The binder, a nanobody, covers a surface of a bacterial PqqD family protein where an exposed strand lies beside helices bearing aromatic and aliphatic side chains. All structures and binding outcomes described here are computed, and none rests on a measurement.

Target sequence: METIDTILDFLRREGRLTELAVSPSGFVFDPRSGQSYTLNPTGVFFLTQLRDGGDAATAASAAAEQFGVSCALTRGAVEGFVRQLKRVLA

Starting nanobody: QVQLQESGGGLVQAGGSLRLSCAASGGISSSYVMGWFRQAPGKEREFVAASIGGGLIMYYADSVRGRFTISRDNAKNTVYLEMNSLKPEDTAVYYCAADRRGTFRELLPEPYVFWGQGTQVTVSS

A model of the two together, with the target as the first chain:
């Protein structure tokens, strides 16, 4: 099982995060695969944080503040999000 | 053994709405991709929508984008399909599916993909 940091390093080295066309409404287009996705507000927030260079811990803390929930919850959520980004972008 | 049970199908007038539910049991987790396929009489089963990443990421067939919304409640192990602006061409048996490893782009055999029994949706003009 790959660590979250390893997955993020891979996605960044491959330009996968910056390559996505992301709308504020959550519509995402991946020009490499030609596939489109829809993110919910939490997903948009995480993707934005990670594209801006934030690590998973920072994204989790920012989400906890933004959505008024515990950091333990947002840590689990960002981990799941990063793993599924690899699943759909790799 | 994962088991999927659809409900919420029925007869509706064109332009109407329906909400389908799919309750999952038997060891499903948020790591499964869950979604919907449909099969009209005389046609092959086709992809409708998928909920990925525990419900944070959604993917839709072009024919339903903007009209259908998939959502997922992981606490209840249930996935939903809100169908709006229904057209007669949406008439089909709708199947819930769970994909253990893939994203429904290439269907894997059991035990990697599990299917419900289906629920009929009929849209009259």
């Amino acid at each position: 099982m790959e660590t979250i940091d390893t997955i993020l390093d891979f996605l960044r080295r491959e330009g996968r995060l910056t390559e996505l066309a992301v709308s504020p409404s959550g519509f995402v287009f991946d020009p490499r695969s030609g596939q489109s996705y829809t993110l919910n507000p939490t997903g948009v927030f995480f993707l934005t944080q990670l594209r801006d260079g934030g690590d998973a811990a920072t994204a989790a803390s920012a989400a906890a503040e933004q959505f008024g929930v515990s950091c333990a919850l947002t840590r689990g959520a960002v981990e799941g999000f990063v793993r599924q980004l690899k699943r759909v972008l790799a | 053994q994962v088991q999927l049970q659809e409900s919420g199908g029925g007869l509706v007038q064109a332009g109407g709405s329906l909400r389908l539910s799919c309750a999952a049991s038997g060891g499903i987790s948020s790591s499964y991709v869950m979604g919907w396929f449909r099969q009209a009489p005389g046609k092959e089963r086709e992809f409708v929508a998928a909920s990925i990443g525990g419900g944070l990421i959604m993917y839709y067939a072009d024919s339903v984008r903007g009209r259908f919304t998939i959502s997922r409640d992981n606490a209840k192990n249930t996935v939903y399909l809100e169908m709006n602006s229904l057209k007669p061409e949406d008439t089909a048996v709708y199947y819930c599916a769970a994909d253990r490893r893939g994203t429904f782009r290439e269907l894997l055999p059991e035990p990697y993909v599990f299917w419900g029994q289906g629920t009929q949706v009929t849209v009259s003009s």

Numbering is sequential along each chain and follows no antibody scheme. Substituted positions always belong to the binder, and the residues they contact to the target. Initially, CDR2 forms backbone hydrogen bonds with target T38 and N40 and lies against F46, F81 and Q84, while CDR1 and CDR3 meet target R87.

Step 1 substitutes T to N at position 103, which rests against R87, and F to L at position 104, which has no stable contact. The pair is predicted to weaken binding. The variant cannot be placed reliably, leaving the cause unclear, and the starting nanobody remains the parent sequence.

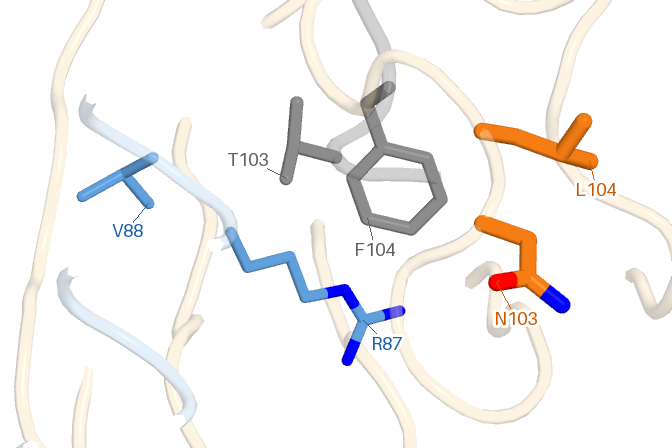
T to N at position 103 and F to L at position 104 are overlaid on the parent pose near target R87 and V88, with old side chains gray, new ones orange and target residues blue. These views use one predicted model apiece and draw its polar contacts as dashes; the discussion ignores those that don't recur across predictions.

Step 2 changes I to V at position 28, I to S at position 52 and R to S at position 101. Binder I28 has no steady partner, I52 touches Q84 and V88, and the R101 backbone bonds to R87. Predicted binding weakens, and without a dependable structure no single substitution can be blamed.

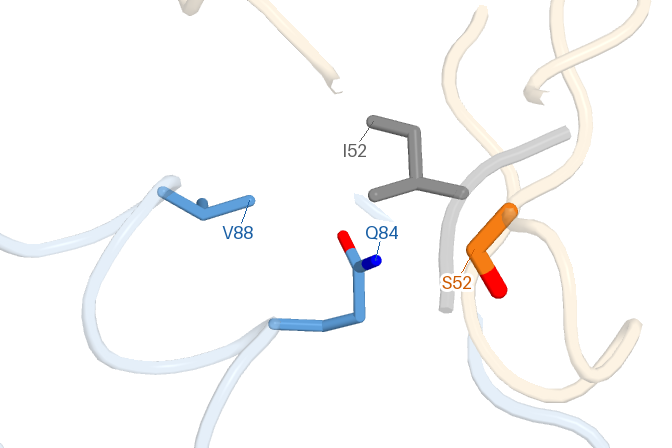
I to S at position 52 is shown beside target Q84 and V88.

Step 3 combines G to P at position 53, L to Y at position 56 and Y to W at position 59. Binder G53 grazes Q84, L56 lies against T42, F46 and F81, and Y59 meets Y37. The set is predicted to weaken binding. No clear arrangement emerges, though proline may restrict the shape of CDR2.

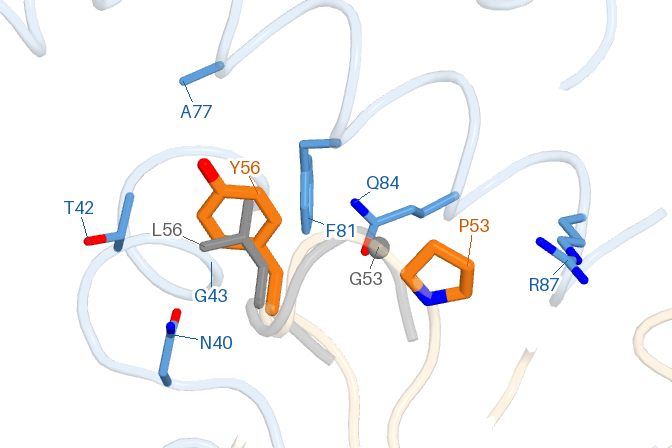
L to Y at position 56 and G to P at position 53 appear with target T42, F81 and Q84.

Step 4 makes S to D at position 31, Y to R at position 59 and T to N at position 103. Binder S31 and T103 contact R87, and Y59 touches Y37. Together they are predicted to strengthen binding, and all three enter the parent sequence. R59 keeps the Y37 contact and adds hydrogen bonds to Q35 and the S36 backbone. D31 retains a backbone bond to R87, while N103 has no steady partner. Elsewhere, binder Y60 reaches T38, and the bonds from R101 to R87 and from R105 to Y37 disappear. Arginine plausibly suits this strand because its long stem can lie along a ring while its tip donates hydrogen bonds, but its contribution is not isolated.

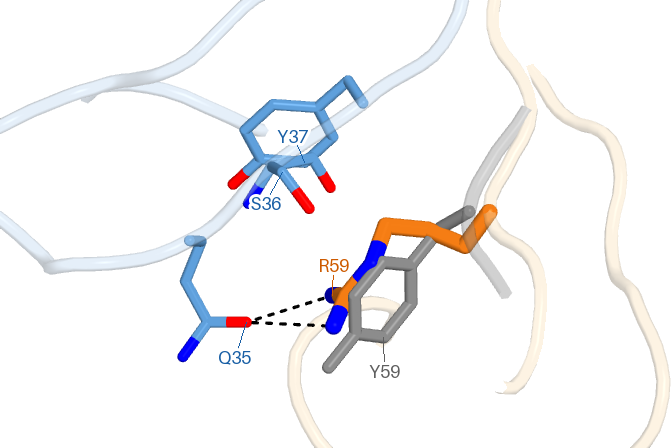
Y to R at position 59 is shown with target Q35, S36 and Y37.

Step 5 introduces G to K at position 55, I to P at position 57 and R to K at position 101. Binder I57 sits among Y37, L39, F81 and Q84, whereas G55 only brushes N40 and R101 only brushes R87. Modelled binding weakens sharply, with no reliable placement. Proline may distort the segment that pairs with the target strand.

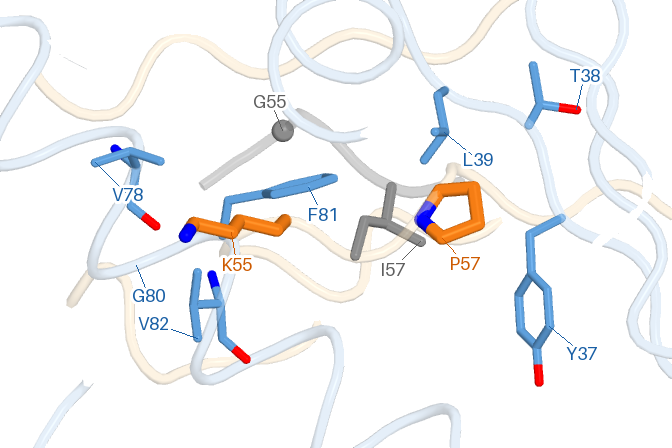
I to P at position 57 and G to K at position 55 are overlaid on the parent pose near target Y37, L39 and F81.

Step 6 pairs R to I at position 59, which bonds to Q35 and S36, with G to K at position 102, whose backbone bonds to R87 in the starting complex. This is predicted to weaken binding greatly. The new contacts are uncertain, but isoleucine cannot supply arginine's side-chain hydrogen bonds.

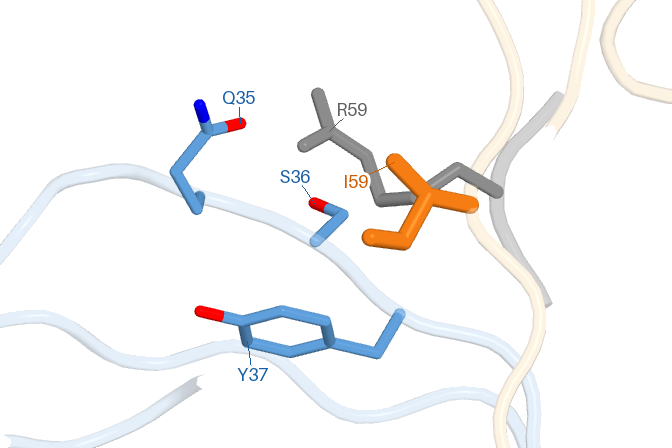
R to I at position 59 appears beside target Q35, S36 and Y37.

Step 7 applies L to A at position 56, R to D at position 101 and R to G at position 105. Binder L56 covers T42, F46 and F81, R101 skims R87, and R105 now bonds to the backbone of V88 and A90. Much weaker binding is predicted, without a trustworthy pose. Alanine probably leaves the aromatic patch poorly covered, and losing two arginines may add to the cost.

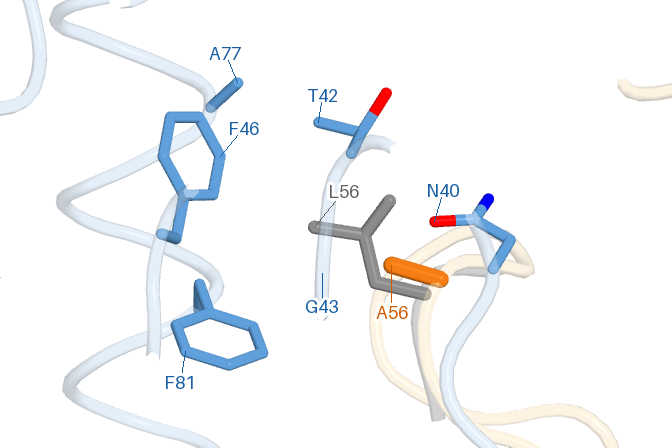
L to A at position 56 is shown with target T42, F46 and F81.

Step 8 makes L to F at position 56, R to H at position 59 and R to K at position 105. The old residues contact the aromatic patch, the Q35 to Y37 strand and the target's C-terminal backbone, respectively. The combination is predicted to weaken binding. Its geometry is unresolved, and this step alone cannot separate the three effects.

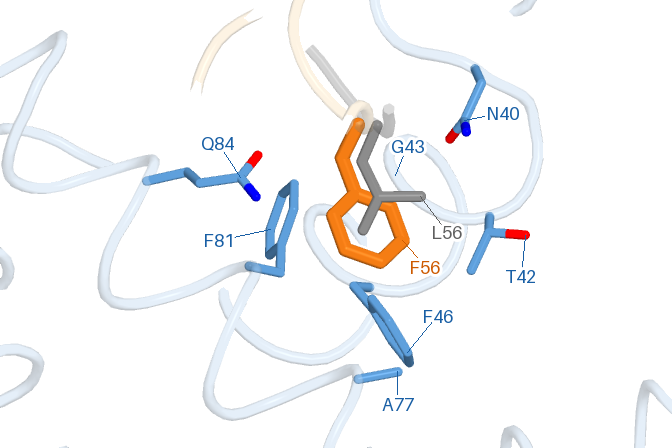
L to F at position 56 appears among target T42, F46, A77 and F81.

Step 9 changes M to E at position 58 and R to K at positions 59 and 105. Binder M58 lies across T38 and N40, while the arginines bond to the strand and the C-terminus. Predicted binding weakens markedly, and no pose is dependable. Lysine preserves charge, so the arginines' hydrogen-bonding geometry, methionine's packing or both may matter.

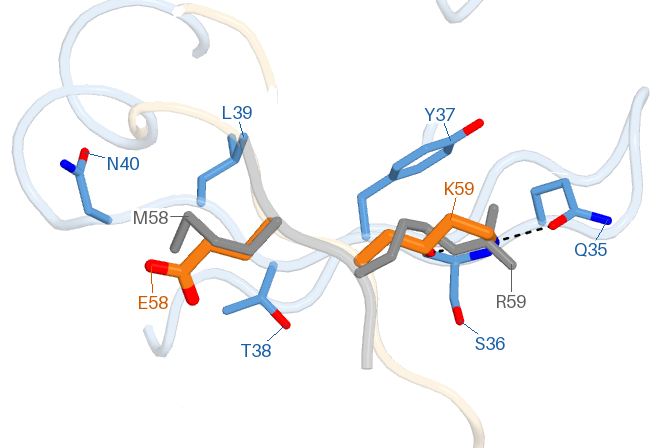
R to K at position 59 and M to E at position 58 are shown along target Q35 to N40.

Step 10 makes only L to F at position 56, where leucine touches T42, F46 and F81. The substitution is predicted to strengthen binding and is carried forward. F56 keeps those contacts and the backbone bond to N40, and also reaches A77. Binder G55 gains a backbone bond to N40, and I57 now meets L85. The larger nonpolar ring appears to fill the space between the helices more completely. This suggests that the loss in step 8 comes from the accompanying substitutions at position 59, 105 or both.

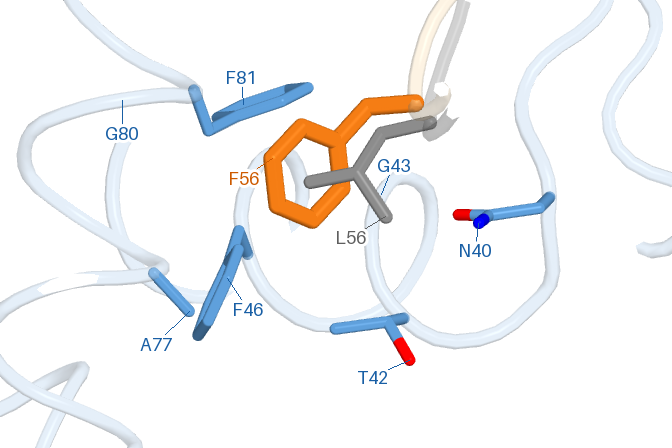
L to F at position 56 is shown with target N40, F46, A77 and F81.

Step 11 combines M to T at position 58 with R to Y at position 59, whose contacts run along the target from Q35 to N40. Binding is expected to weaken greatly. No reliable complex results, but both replacements lack the long, flexible side chains that seem to suit this strand.

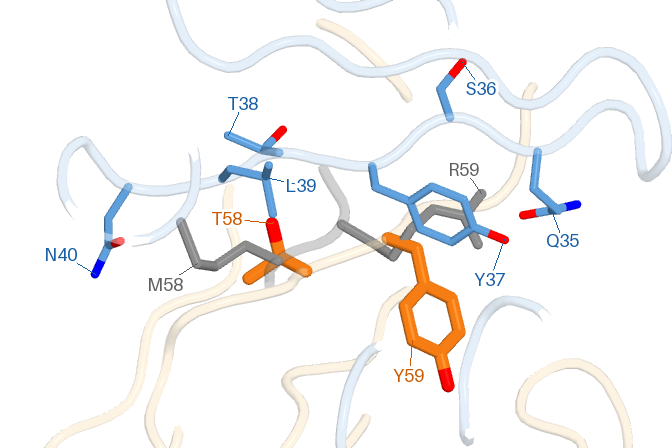
M to T at position 58 and R to Y at position 59 appear along target Q35 to N40.

Step 12 makes F to Y at position 56, on the aromatic patch, and I to E at position 57, which touches Y37, L39, Q84, L85 and V88. These are predicted to weaken binding severely. Although the new contacts are unknown, burying a hydroxyl and a carboxylate against a mostly nonpolar surface is likely to be costly.

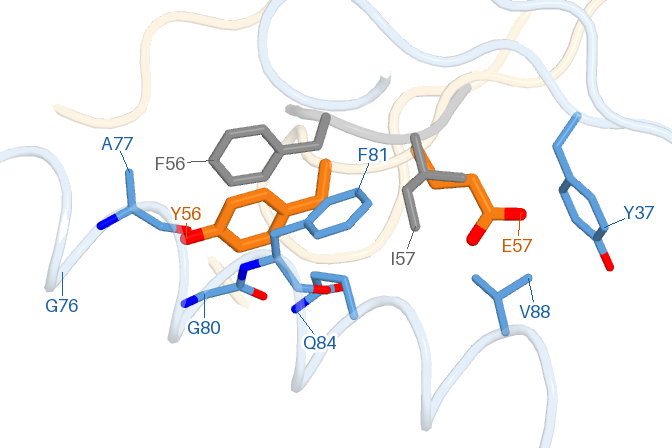
F to Y at position 56 and I to E at position 57 are overlaid on the parent pose near target Y37, A77, F81 and V88.

Step 13 introduces G to R at position 53, G to I at position 55 and R to Y at position 59. Binder G53 grazes Q84, G55 bonds to N40, and R59 bonds to Q35 and S36. Computed binding is far weaker, with no settled placement. Bulky replacements for glycine may strain the loop, and tyrosine probably forfeits arginine's bonds.

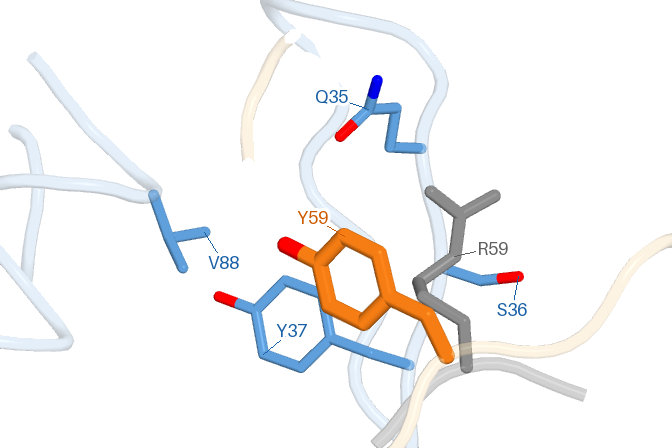
R to Y at position 59 is shown with target Q35, S36, Y37 and V88.

Step 14 substitutes G to F at position 53, beside Q84, and R to F at position 59, on the Q35 to Y37 strand. A large weakening is predicted, and the pose is uncertain. Phenylalanine has no side-chain hydrogen-bond donor for the strand, though crowding at position 53 could also contribute.

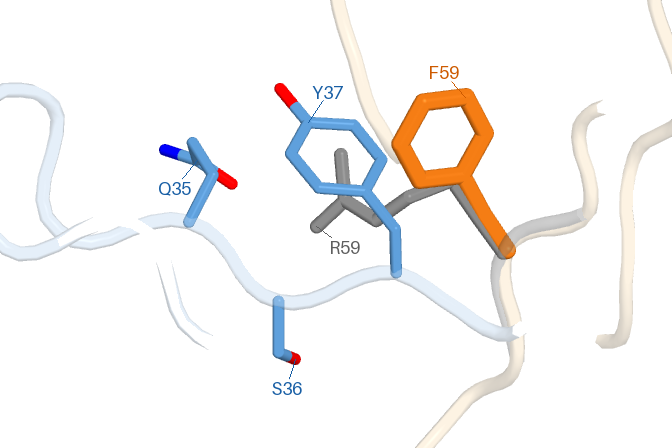
R to F at position 59 is overlaid on the parent pose near target Q35, S36 and Y37.

Step 15 pairs D to N at position 31, whose backbone bonds to R87, with M to E at position 58, which covers T38 and N40. The pair is predicted to weaken binding greatly and yields no dependable structure. Glutamate, shared with step 9, is the likelier cause because it puts charge at a packing site, but neither step isolates it.

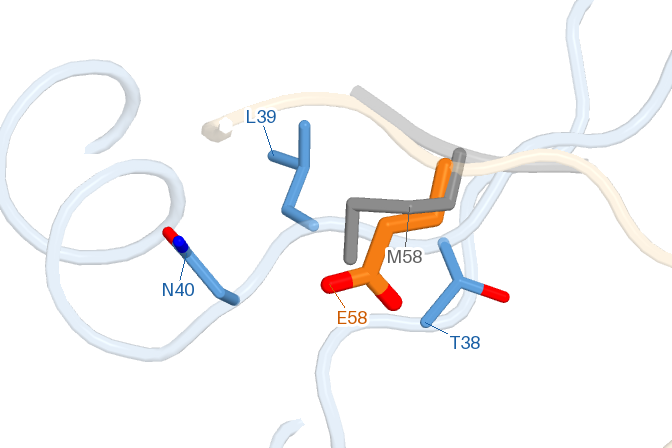
M to E at position 58 appears beside target T38, L39 and N40.

Step 16 makes I to S at position 52, which touches Q84, and F to L at position 104, which by now rests on Y37 and V88. Predicted binding strengthens, and both join the parent sequence. S52 still meets Q84, L104 keeps only V88, and the backbone of binder R105 gains a bond to Q35. Smaller side chains may let CDR3 settle against the strand. Both substitutions also occur in variants predicted to be weaker (steps 1 and 2), so their value may depend on the surrounding sequence or be masked by other changes.

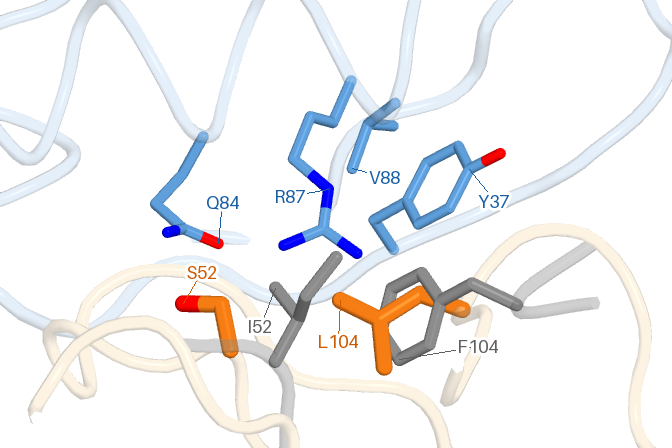
I to S at position 52 and F to L at position 104 are shown with target Y37, Q84 and V88.

Step 17 changes L to A at position 104 and R to Y at position 105. Both old residues touch V88, and R105 also bonds to Q35 and the A90 backbone. The result is a large predicted weakening. A104 has no stable contact, while Y105 lies against Y37 and V88 without either hydrogen bond. The ring's packing apparently fails to offset these losses.

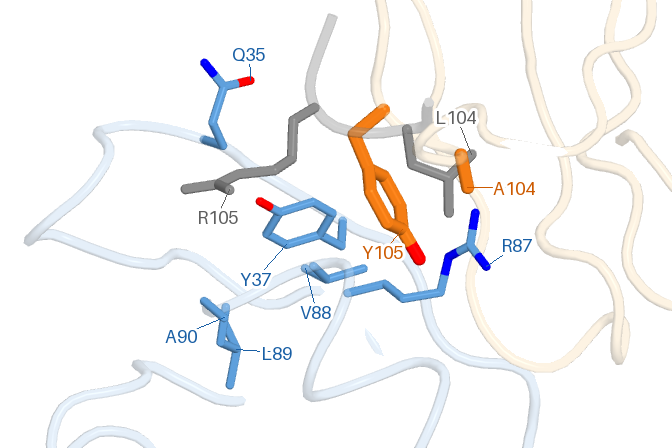
L to A at position 104 and R to Y at position 105 appear with target Q35, Y37, V88 and A90.

Step 18 makes R to P at position 100, which only brushes R87, and L to V at position 108, which has no steady contact. They are predicted to strengthen binding and are retained. Neither position gains a contact, but binder R105 adds a hydrogen bond to the R87 backbone. Proline may stiffen CDR3 or relieve charge repulsion near R87, although the local contacts do not explain the gain.

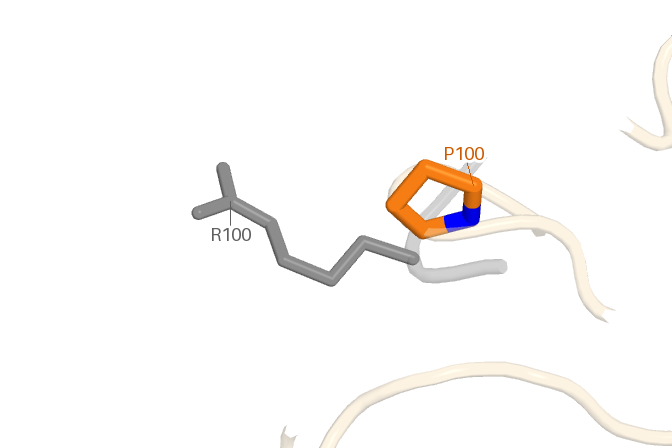
R to P at position 100 is shown with no target residue near enough to draw.

Step 19 substitutes I to V at position 28, which lacks a stable target contact. Predicted binding is essentially unchanged, and the parent sequence is kept. V28 likewise has no steady partner, and a new backbone bond from binder G53 to Q84 brings no evident benefit.

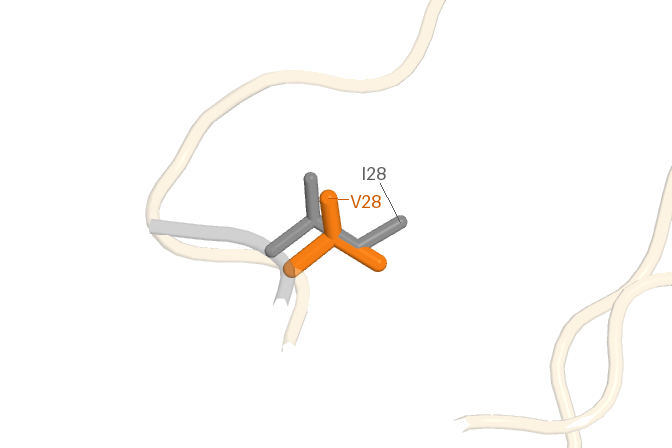
I to V at position 28 is shown with no target residue within drawing range.

The best design is that of step 18, which carries the substitutions of steps 4, 10, 16 and 18. It is predicted to bind far more strongly than the starting nanobody, with moderate confidence in the modelled interface.

Final nanobody: QVQLQESGGGLVQAGGSLRLSCAASGGISSDYVMGWFRQAPGKEREFVAASSGGGFIMRYADSVRGRFTISRDNAKNTVYLEMNSLKPEDTAVYYCAADPRGNLRELVPEPYVFWGQGTQVTVSS

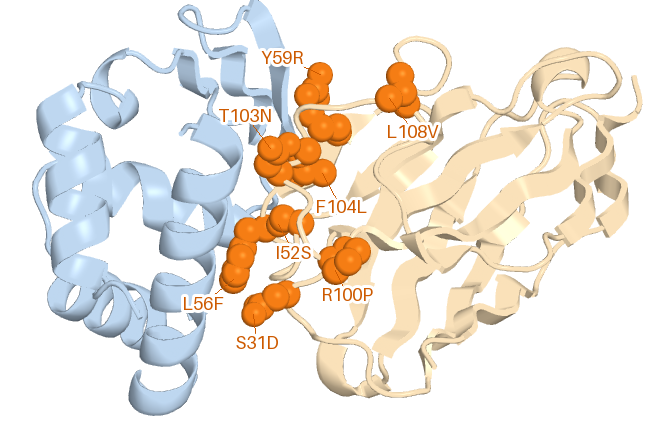
The final complex shows the target in pale blue and the binder in pale orange, with side chains that differ from the start as orange spheres.

The predictions favor a CDR2 that pairs its backbone with target T38 and N40. Within it, they favor phenylalanine at position 56 against target F46, A77 and F81, nonpolar isoleucine at 57 between strand and helix, methionine at 58 across the strand, and arginine at 59 to bond with target Q35 and S36. In CDR3, they favor leucine at 104 on target V88 and arginine at 105 to engage the backbone at the helix end, while the backbone at CDR1 position 31 holds target R87. They disfavor acidic residues at 57 and 58, proline at 57, alanine or tyrosine at 56, bulky replacements for the glycines at 53, 55 and 102, and loss of arginine at 59 or 105. Of these preferences, only phenylalanine over leucine at 56 rests on an isolated substitution; the rest are inferred from combined changes.